# Mutating an antibody Fv against a bacterial MoaD/ThiS family protein

A leucine near the C-terminus of the target, a bacterial MoaD/ThiS family protein, lay where loops from both chains of an antibody Fv converged. Beside it were hydrophobic strand residues, and beyond it ran a tail ending in two glycines.

Target sequence: MESKHMVRLELYGMARHLVGAGDMRVPVAPDATVGALLREAARLAPALVGVVLEADGTPIAPNYVLLDGRGTAALDDPVSDGDRPCLFVLASGG

Starting Fv: VH: QVQLKESGPGLVAPSQSLSITCTVSGFPLSNYPIHWVRQPPGKGLEWLGVIINEIRILYNSALMSRVSISKDNSKSQVFLKMKSLQTDDTAMYYCARLYVDLDEDSSGMDYWGQGTSVTVSS VL: QAVVTQESALTTSPGETVTLTCRSSTGAVTDDNGANWVQEKPDHLFTGLIGGTSVRLPGVPARFSGSLIGDKAALTITGAQTEDEAIYFCALFIDNQQVFGGGTKLTVL

Modelled complex:
Amino acid sequence: MESKHMVRLELYGMARHLVGAGDMRVPVAPDATVGALLREAARLAPALVGVVLEADGTPIAPNYVLLDGRGTAALDDPVSDGDRPCLFVLASGG
Amino acid sequence: QVQLKESGPGLVAPSQSLSITCTVSGFPLSNYPIHWVRQPPGKGLEWLGVIINEIRILYNSALMSRVSISKDNSKSQVFLKMKSLQTDDTAMYYCARLYVDLDEDSSGMDYWGQGTSVTVSS
Amino acid sequence: QAVVTQESALTTSPGETVTLTCRSSTGAVTDDNGANWVQEKPDHLFTGLIGGTSVRLPGVPARFSGSLIGDKAALTITGAQTEDEAIYFCALFIDNQQVFGGGTKLTVL
């Protein structure tokens, strides 16, 4: 039950800048929620805290999570195998 | 194909409330943020807010005490509610879809509804 | 509140290149403002052209391009056509709000 999976969390906007990469690998339980994923991301990458994520992993607007292709996600949503979680920005400027 | 259609009351008396429904088709509402925008007669566009998901909503700060946005994904409907209407709330009201291109790291308001006219008069 | 400023009107001719600009009262426009360009044709027909400063939305003709020029966002129409006669709005994301400019009426003669 407590074996962990490495989930690839894609990063956009300031999150990408602060981490220095377009994604990060986050170990979570197989049944983890989006909230659990982000809480662990905040622990692994403290530079995100106060800018992109609250200390508990809650996204700071205008950051939000996209899951399973293009679908927006709530923190209580599960992260399933095959999902593509992205920490995205409402007004991303490419 | 992708369509958004606004439906509202047309005529509203001052001090009353407004409800407008944006019905979408051709895409799953759960996947796309939806903007609300209005255009007073002969004037430019004024942003009212955006609903990202059921709990994350951003509002025009000048209007946020009077505006509420919600949605029902199962009905493919987004709702705009606005209270304490005055004559300067007379406008065309639009909903617009936010398209996200992850590969280009961009987003844009690609499809807009035809708009619904709201007149606030005594 | 932030104010977004556009030229009120511009005139061009078929085949010419025209550039519309979009300025923010809060400072230089950057990619973080996610500039959007939207076209309004009669009667109240709105279509998105550009998002993310420079990315054409699906189906938008290649003659439309977006960029940053100096401190402003810009929409360039390379080889304007008579059907490009329209009102063009920009929108900038500033302080967690989408702020529209006043719109530019483009006339193609």
């Amino acid at each position: 039950m407590e074996s962990k999976h490495m989930v690839r969390l894609e990063l956009y906007g300031m999150a990408r800048h602060l981490v220095g990469a377009g994604d990060m690998r986050v170990p979570v339980a197989p049944d983890a929620t989006v909230g659990a994923l982000l809480r662990e991301a905040a622990r692994l990458a403290p530079a995100l805290v106060g800018v992109v994520l609250e200390a508990d992993g809650t996204p700071i607007a205008p950051n939000y999570v996209l899951l399973d292709g293009r679908g927006t996600a709530a923190l209580d949503d599960p992260v399933s195998d095959g999902d593509r979680p992205c920490l995205f920005v409402l007004a991303s400027g490419g | 194909q992708v369509q958004l259609k606004e439906s509202g009351p047309g005529l509203v008396a001052p001090s009353q409330s407004l409800s407008i429904t944006c019905t979408v088709s051709g895409f799953p509402l759960s996947n796309y943020p939806i903007h609300w925008v209005r255009q007073p007669p002969g004037k430019g566009l004024e942003w009212l807010g955006v609903i990202i998901n059921e709990i994350r909503i951003l509002y025009n700060s000048a209007l946020m005490s009077r505006v509420s946005i919600s949605k029902d994904n199962s009905k493919s409907q987004v709702f705009l509610k606005m209270k304490s209407l005055q004559t300067d709330d007379t406008a065309m009201y639009y909903c617009a879809r936010l398209y996200v291109d992850l590969d280009e790291d961009s987003s844009g308001m690609d499809y807009w509804g035809q708009g619904t006219s709201v007149t606030v008069s005594s | 509140q932030a104010v977004v400023t556009q030229e009120s009107a511009l005139t061009t001719s078929p085949g010419e290149t025209v550039t519309l600009t979009c300025r923010s009262s809060t400072g230089a426009v950057t990619d973080d403002n996610g500039a959007n360009w939207v076209q309004e044709k009669p009667d109240h027909l709105f279509t998105g052209l550009i998002g993310g400063t420079s990315v054409r939305l699906p189906g938008v003709p290649a003659r439309f391009s977006g960029s940053l020029i100096g401190d402003k966002a810009a929409l360039t129409i390379t080889g304007a056509q008579t059907e490009d006669e329209a009102i063009y709005f920009c929108a900038l994301f500033i302080d967690n709000q989408q702020v529209f400019g006043g719109g530019t009426k483009l006339t193609v003669l």

Every binding outcome here came from scoring a predicted structure, so neither structures nor outcomes were measured. Binder residues carry H: for the heavy chain or L: for the light chain and are numbered sequentially along each, while target residues have no prefix. Each design was compared with the parent sequence, meaning the best one so far.

## Design 1: H:L98M

H:L98M rendered the binder less potent in the prediction. In CDR-H3, the leucine had only grazed L90, whereas methionine packed against it. That closer contact did not explain the loss, and leucine stayed.

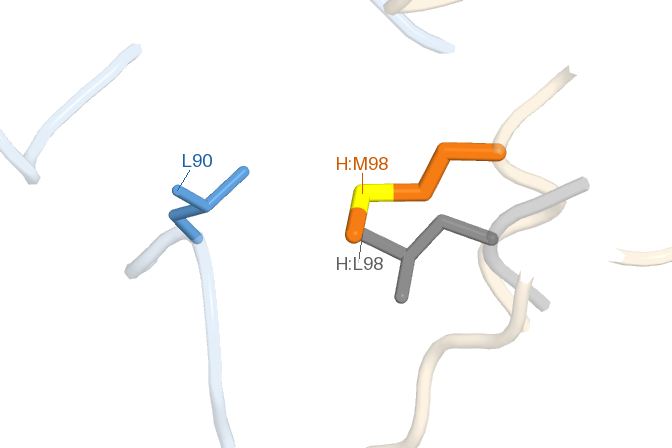
H:L98M beside L90, with the old side chain in gray, the new one in orange and the target in blue. Dashes in these pictures mark polar contacts in a single prediction; the description keeps to bonds found in a majority of the models.

## Design 2: H:N31D and L:D32G

Put simply, H:N31D with L:D32G was predicted to leave the binder sticking about as before. H:D31 in CDR-H1 still lay against R70 and G71, and L:G32 in CDR-L1 still brushed A91. Gains and losses elsewhere may have balanced out. Neither mutation was kept.

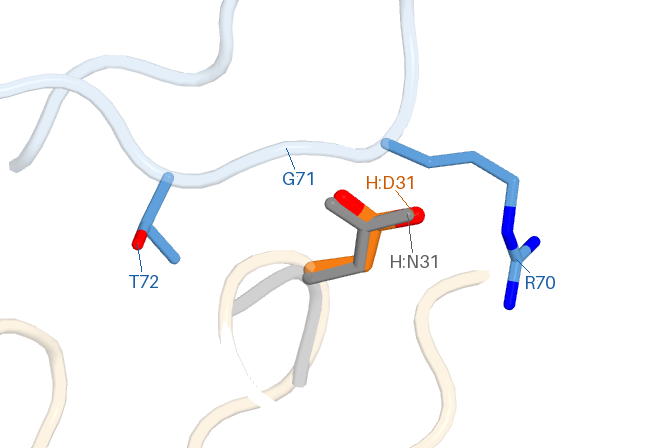
H:N31D with target residues R70, G71 and T72.

## Design 3: H:P33I

H:P33I moved predicted binding up from the parent sequence. The CDR-H1 proline had rested on T72 alone, while isoleucine also reached Y64 and L90. The larger, branched side chain probably covered this hydrophobic patch better, outweighing a few contacts lost elsewhere. It was carried forward.

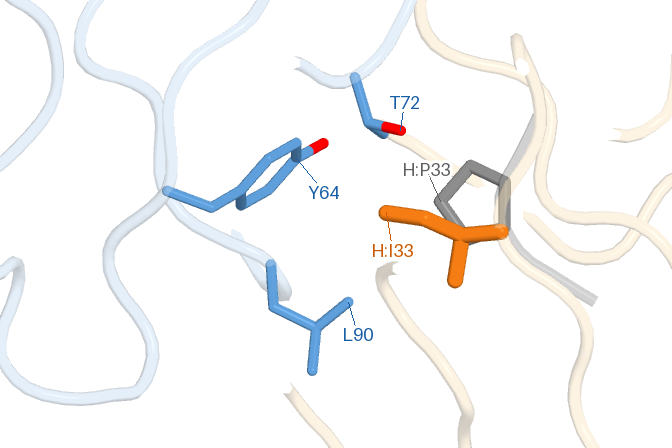
H:P33I with target residues Y64, T72 and L90.

## Design 4: H:L98D

Against the parent sequence, H:L98D was computed to be roughly equivalent. Aspartate, like leucine, scarcely reached L90. Nearby, H:D105 gained contact with G94, and H:S107 moved its hydrogen bond from the backbone of L90 to that of A91. Leucine was retained.

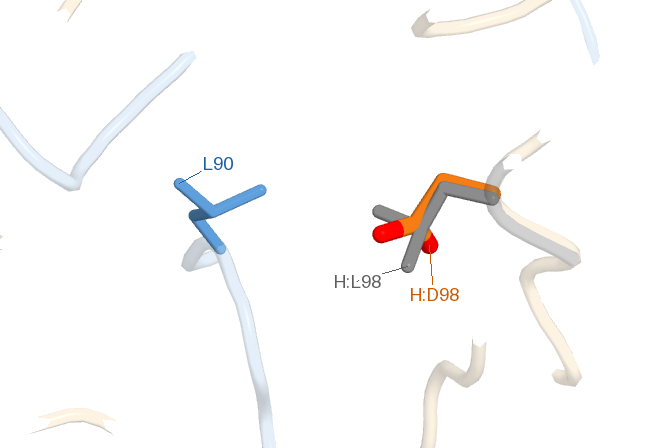
H:L98D beside target residue L90.

## Design 5: H:D105R

H:D105R lowered the binder's predicted potency. The CDR-H3 aspartate had hydrogen-bonded to S92 in the tail. Arginine gave up those bonds, leaned on Y12 and brought its positive charge close to R16. Lost bonds and charge repulsion were the likely costs, and the mutation was dropped.

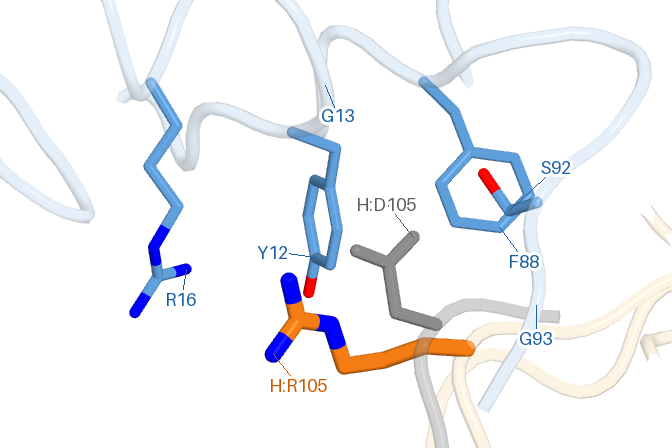
H:D105R with target residues including Y12, R16 and S92.

## Design 6: H:S106E

In short, H:S106E made the modelled binder stick far less tightly. The CDR-H3 serine had just skimmed F88 and S92, while glutamate met G93 and hydrogen-bonded to the G94 backbone. These added contacts did not explain the drop, although a larger, charged group may have been hard to accommodate beside the tail. Serine stayed.

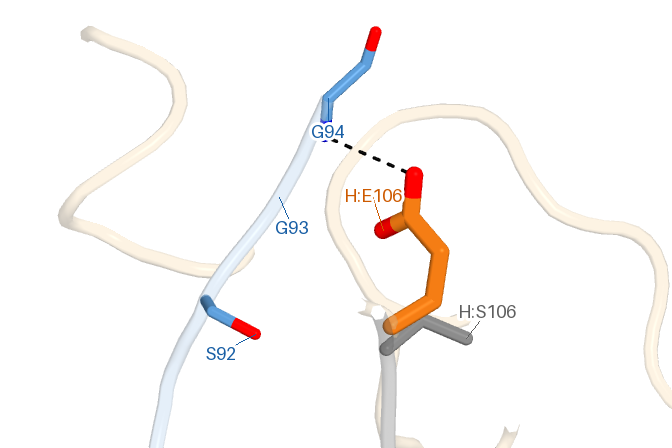
H:S106E with target residues S92, G93 and G94.

## Design 7: H:S106A and L:F93Y

With H:S106A and L:F93Y, predicted binding fell far below that of the parent sequence. H:S106 had made only glancing contacts, but L:F93 in CDR-L3 had packed against P62, L90 and A91. The variant could not be placed reliably on the target, leaving no new contacts to interpret. One mutation removed a hydroxyl and the other added one, and their effects could not be separated. Both were discarded.

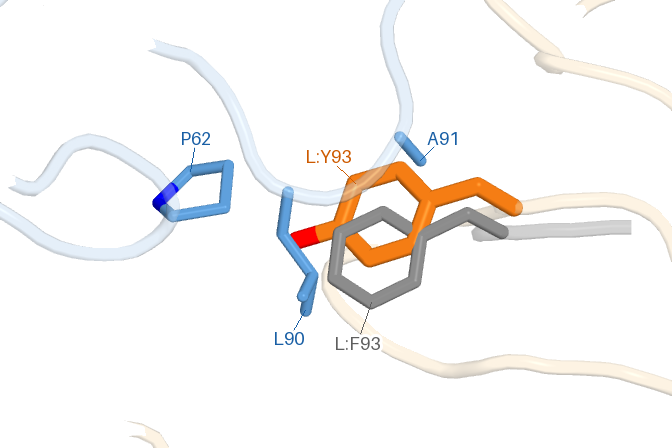
L:F93Y with target residues P62, L90 and A91.

## Design 8: L:N96S

Compared with the parent sequence, L:N96S was predicted to be weaker. The CDR-L3 asparagine had lightly touched A61 and P62, and the shorter serine brushed only P62. So small a change offered little explanation. Asparagine remained.

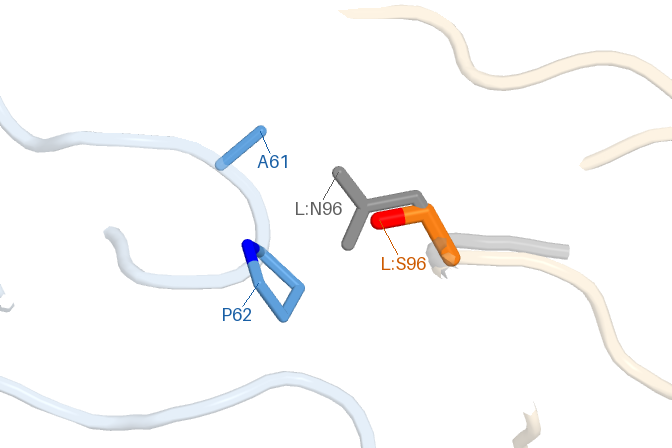
L:N96S with target residues A61 and P62.

## Design 9: H:N31K

H:N31K rendered the modelled binder more potent. Lysine kept the packing against G71 and added a backbone-to-backbone hydrogen bond with T72. Elsewhere, H:R56 gained a salt bridge with E54, while H:I52 lost a hydrogen bond to T72. Since the lysine's new bond used its backbone, the benefit may have come from how the loops settled. The mutation was kept.

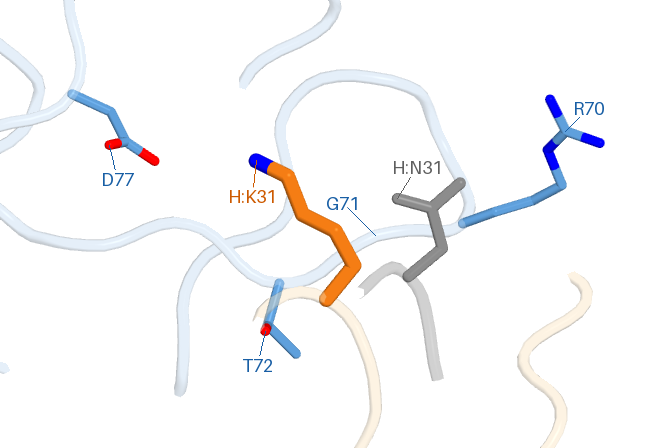
H:N31K with target residues R70, G71, T72 and D77.

## Design 10: H:R56Q

Put simply, H:R56Q was expected to make the binder stick more tightly. The CDR-H2 arginine had paired with E54 and hydrogen-bonded to the P59 backbone. Glutamine lost the salt bridge but bonded to the backbones of both P59 and N63. A shorter, neutral amide apparently suited this stretch of main chain, and it joined the parent sequence.

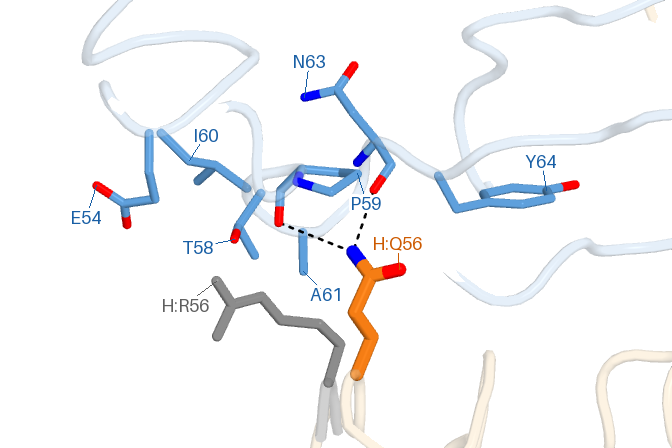
H:R56Q with target residues including E54, P59 and N63.

## Design 11: H:I33E

H:I33E sent predicted binding sharply down. Glutamate still packed against Y64 and even hydrogen-bonded to it, but lost isoleucine's contacts with T72 and L90. One hydrogen bond probably could not repay the lost packing and the cost of stripping water from a charge. Isoleucine stayed.

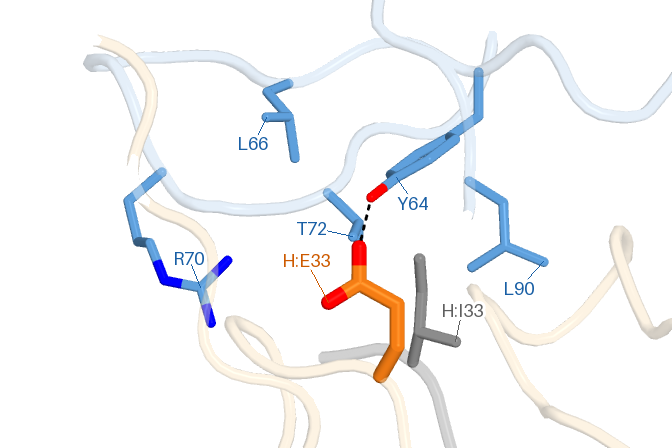
H:I33E with target residues including Y64, T72 and L90.

## Design 12: H:L102T and L:D31G

Against the parent sequence, H:L102T with L:D31G was computed to be stronger. In CDR-H3, threonine preserved leucine's packing against Y12, L66, G69, C86 and F88. Its hydroxyl bonded to R84 and the G69 backbone, while its own backbone bonded to Y12 and G69. Next door, H:D101 gained a salt bridge with R70.

In CDR-L1, glycine lost aspartate's packing against G93 and G94 but kept the backbone bond to G93. Threonine's fit to a partly polar pocket was a plausible source of the gain, but neither mutation was tried alone. Both were carried forward.

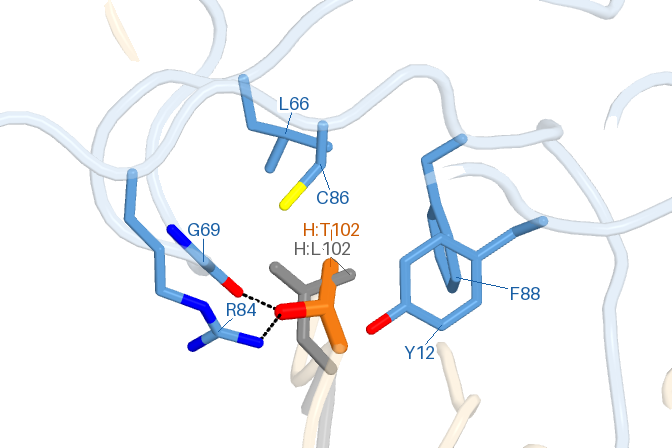
H:L102T with target residues Y12, L66, G69, R84, C86 and F88.

## Design 13: H:I33R

H:I33R left the binder far less potent in the prediction. Isoleucine had bridged Y64, T72 and L90, whereas the arginine variant yielded no trustworthy binding arrangement. As with glutamate, a charge seemed poorly suited to this patch, and the mutation was dropped.

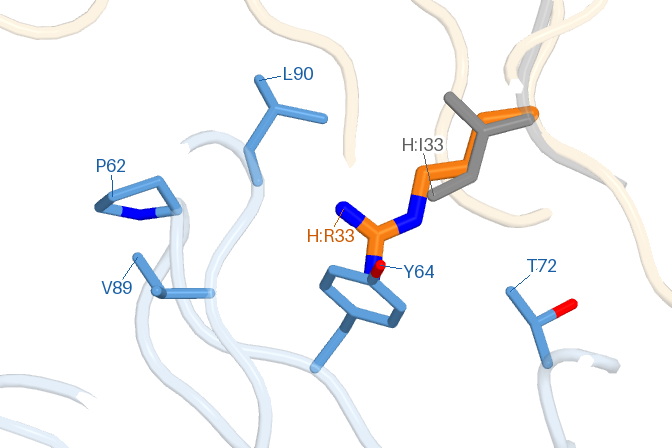
H:I33R laid onto the parent sequence's pose, with target residues including Y64, T72 and L90.

## Design 14: H:V100R

In plain terms, H:V100R was predicted to make the binder stick much less tightly. Arginine kept the CDR-H3 valine's contacts with L66 and F88 and added hydrogen bonds to Y64 and T72. However, H:S30 and H:I33 lost contacts with T72, and H:D101 lost its salt bridge with R70. The long side chain probably disturbed its neighbours. Valine was retained.

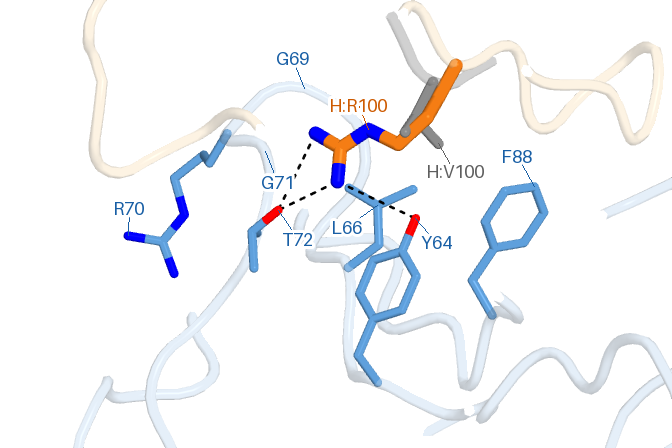
H:V100R with target residues including Y64, L66, T72 and F88.

## Design 15: H:S30D

H:S30D left predicted binding essentially flat. This CDR-H1 position bonded to T72 through its backbone before and after, which may explain why the side chain mattered little. Serine stayed.

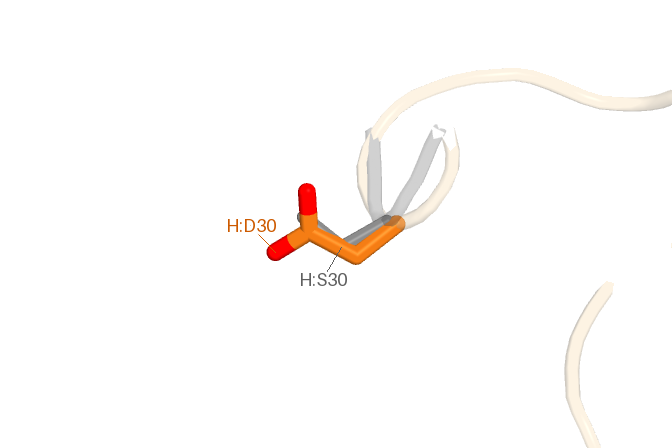
H:S30D, with no target residue close enough to be drawn.

## The resulting binder

The best design overall was design 12, which combined H:N31K, H:P33I, H:R56Q, H:L102T and L:D31G. Its predicted binding was far better than that of the starting Fv, and its interface was modelled with confidence.

Final Fv: VH: QVQLKESGPGLVAPSQSLSITCTVSGFPLSKYIIHWVRQPPGKGLEWLGVIINEIQILYNSALMSRVSISKDNSKSQVFLKMKSLQTDDTAMYYCARLYVDTDEDSSGMDYWGQGTSVTVSS VL: QAVVTQESALTTSPGETVTLTCRSSTGAVTGDNGANWVQEKPDHLFTGLIGGTSVRLPGVPARFSGSLIGDKAALTITGAQTEDEAIYFCALFIDNQQVFGGGTKLTVL

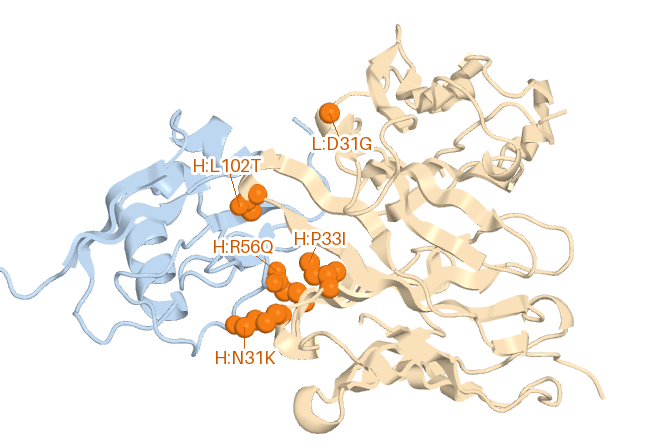
The final complex, with the target in pale blue, the binder in pale orange and the mutated side chains as orange spheres.

## What this target wanted from a binder

The predictions favored hydrophobic side chains at the centre: H:I33 against Y64, T72 and L90, and compact H:V100 against L66 and F88. L:F93 covered P62, L90 and A91, although it was never mutated alone.

Around that centre, they favored hydrogen bonding, with glutamine at H:56 for the P59 and N63 backbones, aspartate at H:105 for S92, and lysine at H:31, whose backbone met T72. Threonine at H:102, introduced together with glycine at L:31, combined packing with bonds to G69 and R84.

The predictions most strongly disfavored either charge at H:33, arginine at H:100, glutamate at H:106 and the pairing of H:S106A with L:F93Y. H:D105R, H:L98M and L:N96S carried lesser penalties. An extra hydrogen bond alone was a poor guide, since several designs gained one and still lost much of their predicted binding.